Interviewer: How does a small protein grip a surface made largely of loops, where exposed backbone and small side chains lie beside long, positively charged ones? That is the problem posed by this site on a rhodanese-like domain-containing protein from a Saprospiraceae bacterium.

The target sequence is: MILSCKEQKTATAPDLQNAENAPAFNTDIDIPTAKNMIAQSPKIVLLDVRTPEEIALGKIGDAVEIDITSPDFNEKVAALDKSKEYIVYCAAGGRSAKAVHMMKELGFDKTYNLKAGYTGWAKAQ

The starting minibinder, 78 residues long, is: GRRPAVELAYKLIRMLRRGASLKEVKEERDRFIRENPQYKELISEYLPDENLTIGPLLDFIYENSDFDRERYLRVQKQ

The predicted pose of the binder on its target:
């Protein structure tokens, strides 16, 4: 493992739902893949699931902000446009992996976890 | 399991919310490693000095446990 123990295979197309597997959604993407996706698809939505204090110190572009630790997270996410593609990120990939899983359960089909998070994004700039 | 390392992360969040200095937070993490050397690699990988802030600590909790919102809210209080 070159960069992070929690790094997963990146840029993997979403797998079909598998009834026997509880959590295995392989939607992690790395920074180069995320940059290419944003460049190719200007309509892609960045979703920042960090706390307001973290976001006050900077975010990626014009990301939509929905704090996953808030009790209204599911309600706010359910109101998002499910037809769009989402790159979901937090500081270091833990919260955003959970957010992607929850979004898939809510009917979002095109969700991707920015594995390196804002920490990796900021470092790569 | 990883529960003791998750408990450390909650403790560090509480310390930060109560105004602990970075030095105090680092000393608590390092004391935990000395008392629990089996977690040295995990903590060194995920909770280096630059990750001793609320966000990365929350990510560690989410990755290594089921999130307990009531517990998180309690450590938010001063």
């Amino acid at each position: 493992m070159i960069l992070s123990c929690k790094e997963q295979k990146t840029a993997t197309a979403p797998d079909l739902q598998n009834a026997e597997n509880a959590p295995a959604f392989n939607t992690d993407i790395d920074i180069p893949t995320a940059k290419n996706m944003i460049a190719q698809s200007p309509k892609i939505v960045l979703l920042d699931v960090r706390t307001p204090e973290e976001i006050a110190l900077g975010k990626i572009g014009d990301a939509v902000e929905i704090d996953i630790t808030s009790p209204d997270f599911n309600e706010k996410v359910a109101a998002l446009d499910k037809s769009k593609e989402y790159i979901v990120y937090c500081a270091a990939g833990g919260r955003s992996a959970k957010a992607v899983h929850m979004m898939k359960e809510l009917g979002f089909d095109k969700t991707y976890n920015l594995k390196a998070g804002y920490t990796g994004w900021a470092k790569a700039q | 399991g990883r529960r003791p390392a998750v408990e450390l992360a909650y403790k560090l969040i509480r310390m930060l919310r109560r105004g602990a200095s970075l030095k105090e937070v680092k000393e608590e993490r390092d004391r935990f490693i000395r008392e629990n050397p089996q977690y040295k690699e995990l903590i060194s990988e995920y909770l280096p000095d630059e990750n001793l802030t609320i966000g990365p600590l929350l990510d560690f909790i989410y990755e290594n446990s089921d999130f307990d919102r009531e517990r998180y809210l309690r450590v938010q209080k001063q």

Designer: All the structures and outcomes here are computed predictions, with no assay behind them. At the start, the binder's fourth helix lies against the target's Ala91, Ala92, Gly94 and Arg95. The binder's following loop and fifth helix meet a target loop running from Ile68 to Pro71.

Interviewer: The first mutant is R69Y, in the binder's fifth helix. Arg69 hydrogen-bonds to the backbone of the target's Ile68 and Thr69 and rests against Pro71. What happens?

Designer: Predicted binding is essentially unchanged, so the starting design remains the running best. Tyr69 loses the hydrogen bonds but still touches Pro71. A ring against proline may compensate, or those bonds may contribute little.

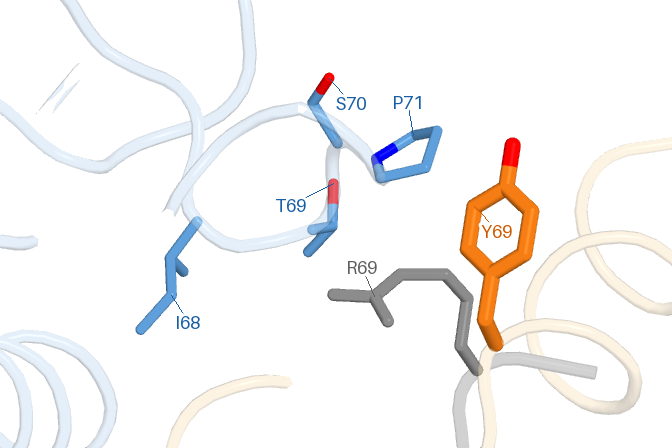
R69Y beside the target's Ile68, Thr69, Ser70 and Pro71, with the old side chain gray, the new one orange and target residues blue. Here and below, any dashes link polar atoms that lie close in one sampled model; some don't hold up in repeat predictions, and the text doesn't count them.

Interviewer: What about E63L, in the fourth helix? Glu63 only grazes the target's Gly94 and Lys115.

Designer: Predicted binding is improved, and this becomes the running best. Leu63 settles against Gly94, and the binder's Asp59 gains a hydrogen bond to the backbone of the target's Gly93. Glycine has no side chain, so it leaves a flat patch that leucine can probably cover more comfortably than a charged group can.

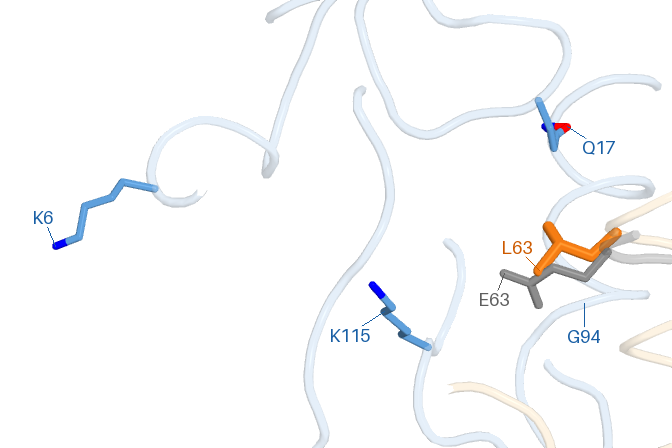
E63L with the target's Lys6, Gln17, Gly94 and Lys115.

Interviewer: Next is N51Y. Asn51 sits in a binder loop and makes no lasting contact with the target.

Designer: That change is expected to enhance affinity, and it joins E63L in the running best. Tyr51 reaches the target's Ala92 and Thr119. The larger ring apparently spans a gap that asparagine leaves open, extending the interface over two small side chains.

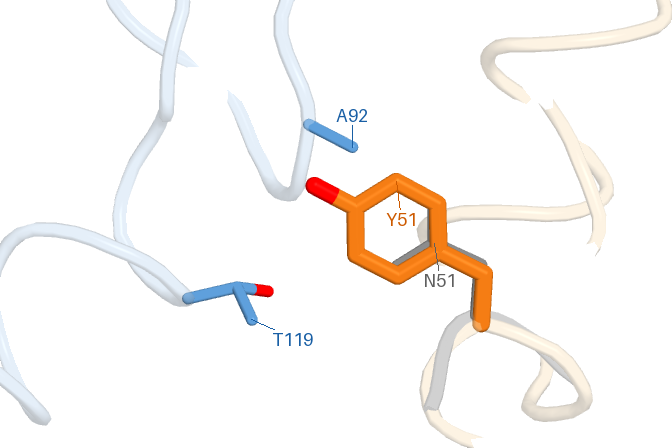
N51Y with the target's Ala92 and Thr119.

Interviewer: How does R69Y fare on this background? Arg69 now hydrogen-bonds to the backbone of the target's Thr69 and touches Pro71.

Designer: It is predicted to be tolerated, with no clear gain, so arginine stays. Tyrosine again keeps only the Pro71 contact, which suggests that the hydrogen bond is replaceable.

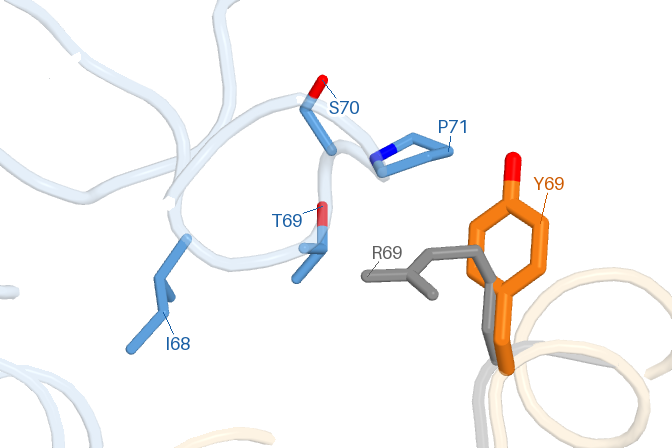
R69Y with the target's loop from Ile68 to Pro71.

Interviewer: Then S65W, in the loop after the binder's fourth helix. Ser65 just brushes the target's Lys98.

Designer: Predicted binding is sharply reduced, and the mutant is dropped. Trp65 does lie against Lys98, but the binder shifts and its Tyr72 loses contact with the target's Thr69. The bulky ring probably cannot fit without disturbing the rest of the interface.

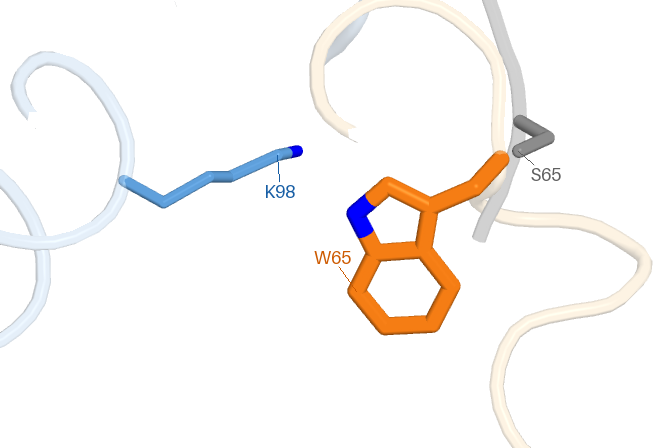
S65W with the target's Lys98, the old binder laid onto the new pose.

Interviewer: And S65Q, replacing that same serine at the edge of Lys98?

Designer: Glutamine is predicted to destabilize the complex, though less severely than tryptophan, so Ser65 stays. Gln65 finds no stable partner on the target. The binder moves again, and its Pro56 comes away from the target's Ala92. Both replacements are larger than serine, so this loop may need a small residue to hold its shape.

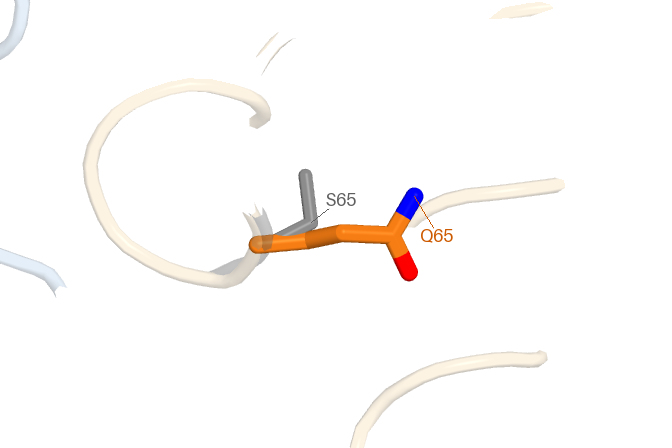
S65Q, with the old binder laid onto the new pose and no target residue near enough to draw.

Interviewer: Now Y62D, in the fourth helix. Tyr62 lies against the target's Ile68, Thr69, Arg95 and Lys98.

Designer: This is predicted to be highly damaging and is discarded. The mutant has no reliable placement on the target, so its contacts cannot be read. Aspartate might seem a match for arginine and lysine, but their long side chains also offer hydrocarbon surface. A short, charged residue probably cannot replace a ring that covers them along with Ile68 and Thr69.

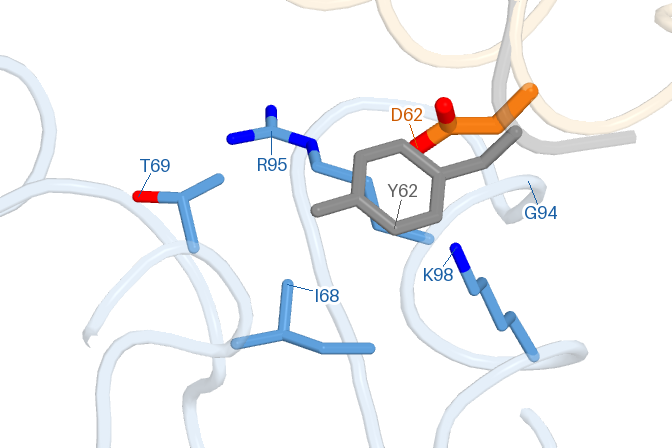
Y62D with the target's Ile68, Thr69, Gly94, Arg95 and Lys98.

Interviewer: What about Y62F, at the same tyrosine with the same neighbors?

Designer: Phenylalanine is predicted to stabilize the complex, and it enters the running best. Phe62 keeps contact with Ile68, Thr69, Arg95 and Lys98. The ring seems to be what matters. Tyrosine's hydroxyl shows no hydrogen bond to the target, so removing it may avoid the cost of partly burying a polar group.

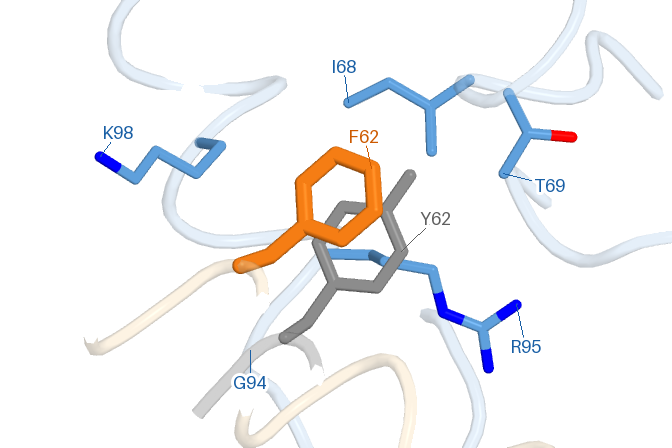
Y62F with the target's Ile68, Thr69, Gly94, Arg95 and Lys98.

Interviewer: The next mutant is R3E/Y46Q, in the binder's first and third helices. Neither Arg3 nor Tyr46 consistently touches the target.

Designer: The pair is predicted to be advantageous, and both changes are carried forward. Neither Glu3 nor Gln46 forms a lasting contact, so the interface does not explain the gain. An effect on the binder's own fold or overall charge is possible, but neither change can be credited alone.

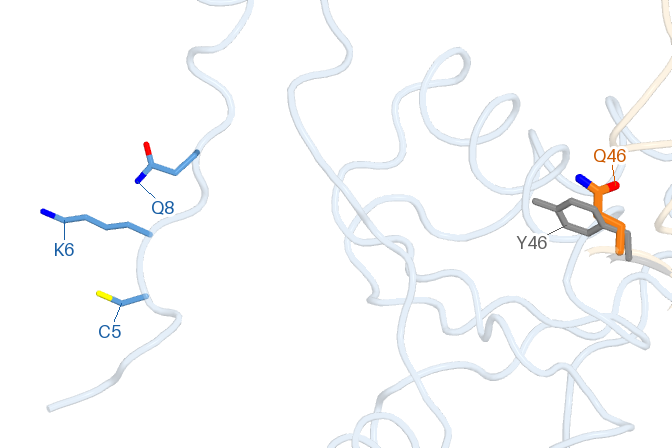
Y46Q with the target's Cys5, Lys6 and Gln8.

Interviewer: And L73Q? Leu73 is in the fifth helix, without a regular partner on the target.

Designer: Predicted binding is about the same, and the running best keeps leucine. Gln73 also stays clear of the target, which may be why the switch to a polar side chain matters so little.

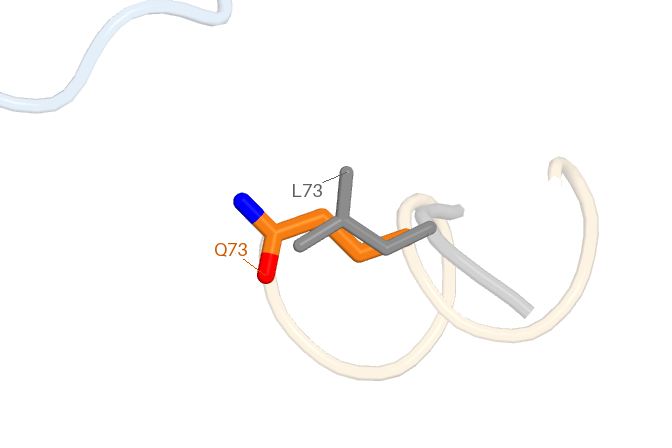
L73Q, with no target residue within drawing range.

Interviewer: K26I/K77A replaces lysines in the binder's second and fifth helices, neither engaged with the target.

Designer: Both together leave predicted binding unchanged, and they are not kept. Ile26 and Ala77 remain off the interface. Elsewhere, the binder's Glu50 gains a salt bridge to the target's Lys123, without evident benefit. Such a pairing may be too exposed to water to add much.

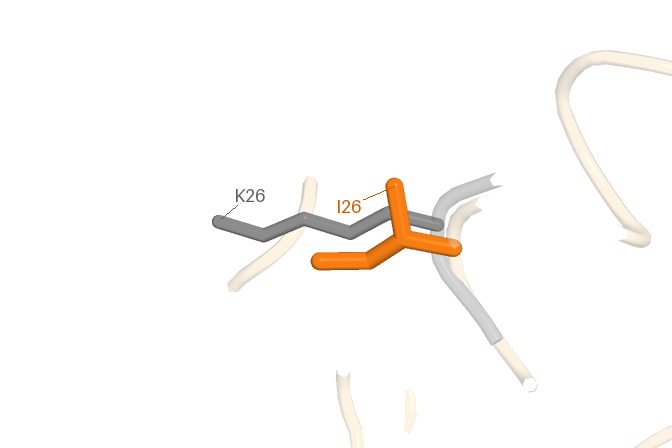
K26I, with no target residue close enough to show.

Interviewer: Now D59T/R69T. In the fourth helix, Asp59 hydrogen-bonds to the backbone of the target's Ala91, Ala92, Gly93 and Arg95. It also touches Ala92, Gly94 and Arg95 and forms a salt bridge with that arginine. Arg69 has its Thr69 hydrogen bond and Pro71 contact.

Designer: This mutant is expected to reduce affinity greatly, and it is set aside. No dependable bound arrangement emerges. Aspartate's carboxylate can accept several backbone hydrogen bonds while pairing with arginine, which neutral threonine cannot match. Its loss is the likelier cause, given that position 69 accepts tyrosine, but threonine there could also contribute.

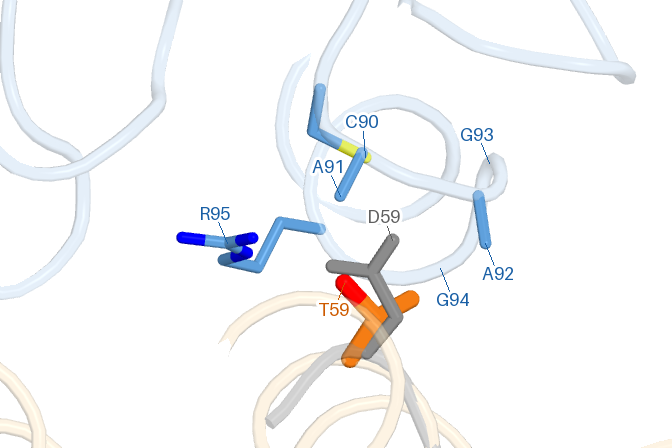
D59T with the target's Cys90 through Arg95, the mutant laid onto the earlier design's pose.

Interviewer: What of R69Y/Q76L, both in the fifth helix? Arg69 meets the target's Thr69 backbone and Pro71, while Gln76 has no persistent contact.

Designer: The combination is predicted to be neutral, leaving the running best as it is. Tyr69 once more rests on Pro71 without the hydrogen bond. Leu76 does not engage the target, so its nonpolar side chain seems to have nothing there to cover.

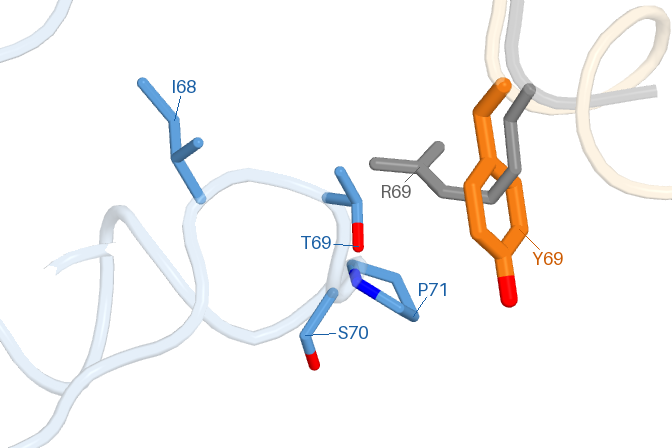
R69Y with the target's Ile68, Thr69, Ser70 and Pro71.

Interviewer: Next, E27A/L73Q. Glu27 in the second helix and Leu73 in the fifth are both off the interface.

Designer: Predicted binding hardly moves, and neither change is adopted. Ala27 and Gln73 make no lasting target contact. The salt bridge between the binder's Glu50 and the target's Lys123 appears again, still with no apparent advantage.

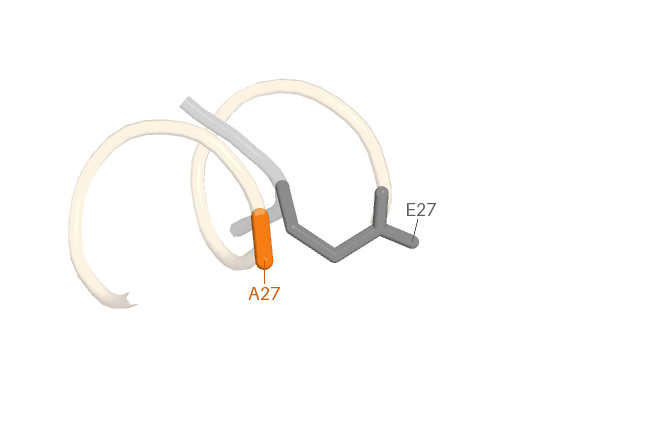
E27A, with no target residue nearby to draw.

Interviewer: How about S44D, in the third helix? Ser44 has no consistent contact with the target.

Designer: Aspartate is predicted to be tolerated but no better, so serine remains. Asp44 finds no target partner either, and the added charge presumably stays in water.

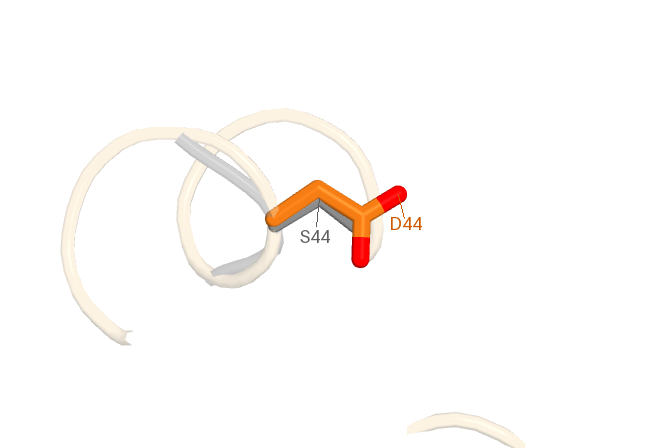
S44D, with the old binder laid onto the new pose and no target residue in range.

Interviewer: Then G55Y/D59L, both in the fourth helix. Gly55 hydrogen-bonds through its backbone to the target's Arg95. Asp59 holds the backbone around Ala92 and makes the Arg95 salt bridge.

Designer: The pair is predicted to destabilize the complex severely, and both original residues stay. The binder's position becomes uncertain. Leucine's side chain can make neither hydrogen bonds nor a salt bridge, and tyrosine may crowd the close approach that glycine allows. Either could be responsible.

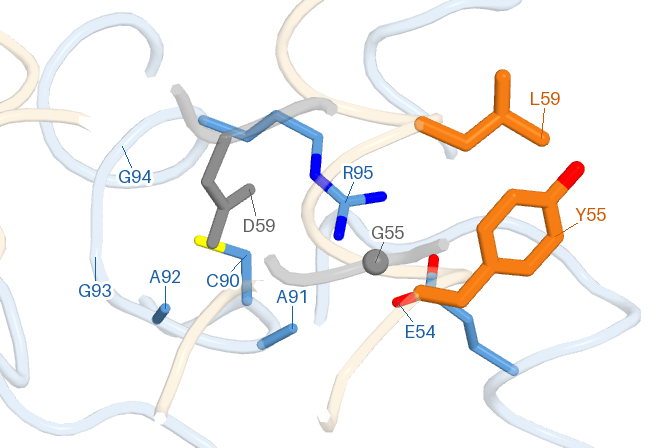
G55Y/D59L with the target's Glu54 and Cys90 through Arg95, the mutant laid onto the earlier design's pose.

Interviewer: And R18K, in the first helix? Arg18 has no steady hold on the target.

Designer: Predicted binding is effectively unchanged, so arginine is retained. Lys18 keeps the positive charge and likewise stays off the target, leaving little reason for a difference.

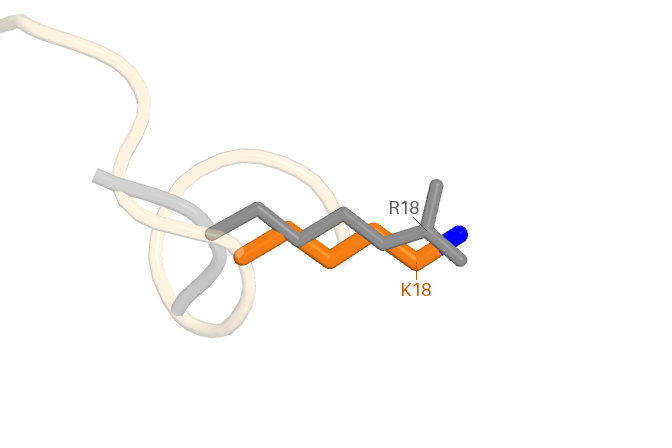
R18K, with no target residue near enough to appear.

Interviewer: Which design comes out best overall?

Designer: The one carrying R3E/Y46Q/N51Y/Y62F/E63L. Its predicted binding is greatly improved over the start, and its interface is modelled with confidence.

Its sequence is: GREPAVELAYKLIRMLRRGASLKEVKEERDRFIRENPQYKELISEQLPDEYLTIGPLLDFIFLNSDFDRERYLRVQKQ

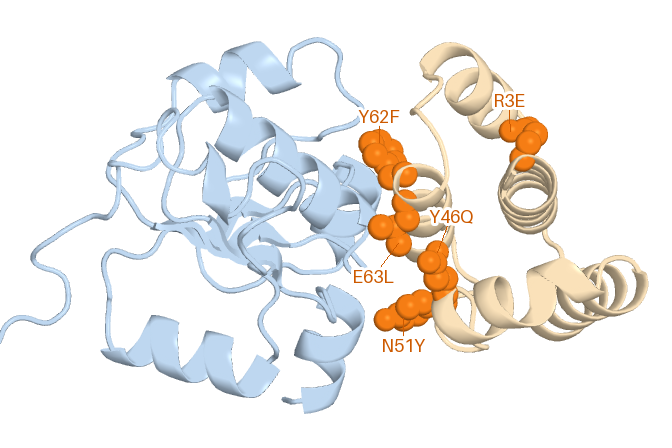
The whole final complex, with the target pale blue, the binder pale orange and side chains that differ from the start as orange spheres.

Interviewer: So what does this target want from a binder?

Designer: The predictions favor an interface centered on the binder's fourth helix. Asp59 supplies a carboxylate to the target's backbone around Ala92 and to Arg95, with Gly55, Pro56 and Leu58 fitting alongside. Position 62 favors an aromatic ring, phenylalanine over tyrosine, against the target's Ile68, Thr69, Arg95 and Lys98.

Around that core, the predictions favor leucine at 63 over the target's Gly94, and tyrosine at 51 against its Ala92 and Thr119. The binder's Phe67 and Tyr72 cover the target's Thr69, though neither is varied here. Position 69 takes arginine or tyrosine beside the target's Pro71.

They argue against aspartate at 62 and larger residues in place of Ser65. Replacing Asp59 also looks risky, although that evidence comes only from paired changes. Away from the interface, most changes make little predicted difference, with R3E/Y46Q the unexplained exception.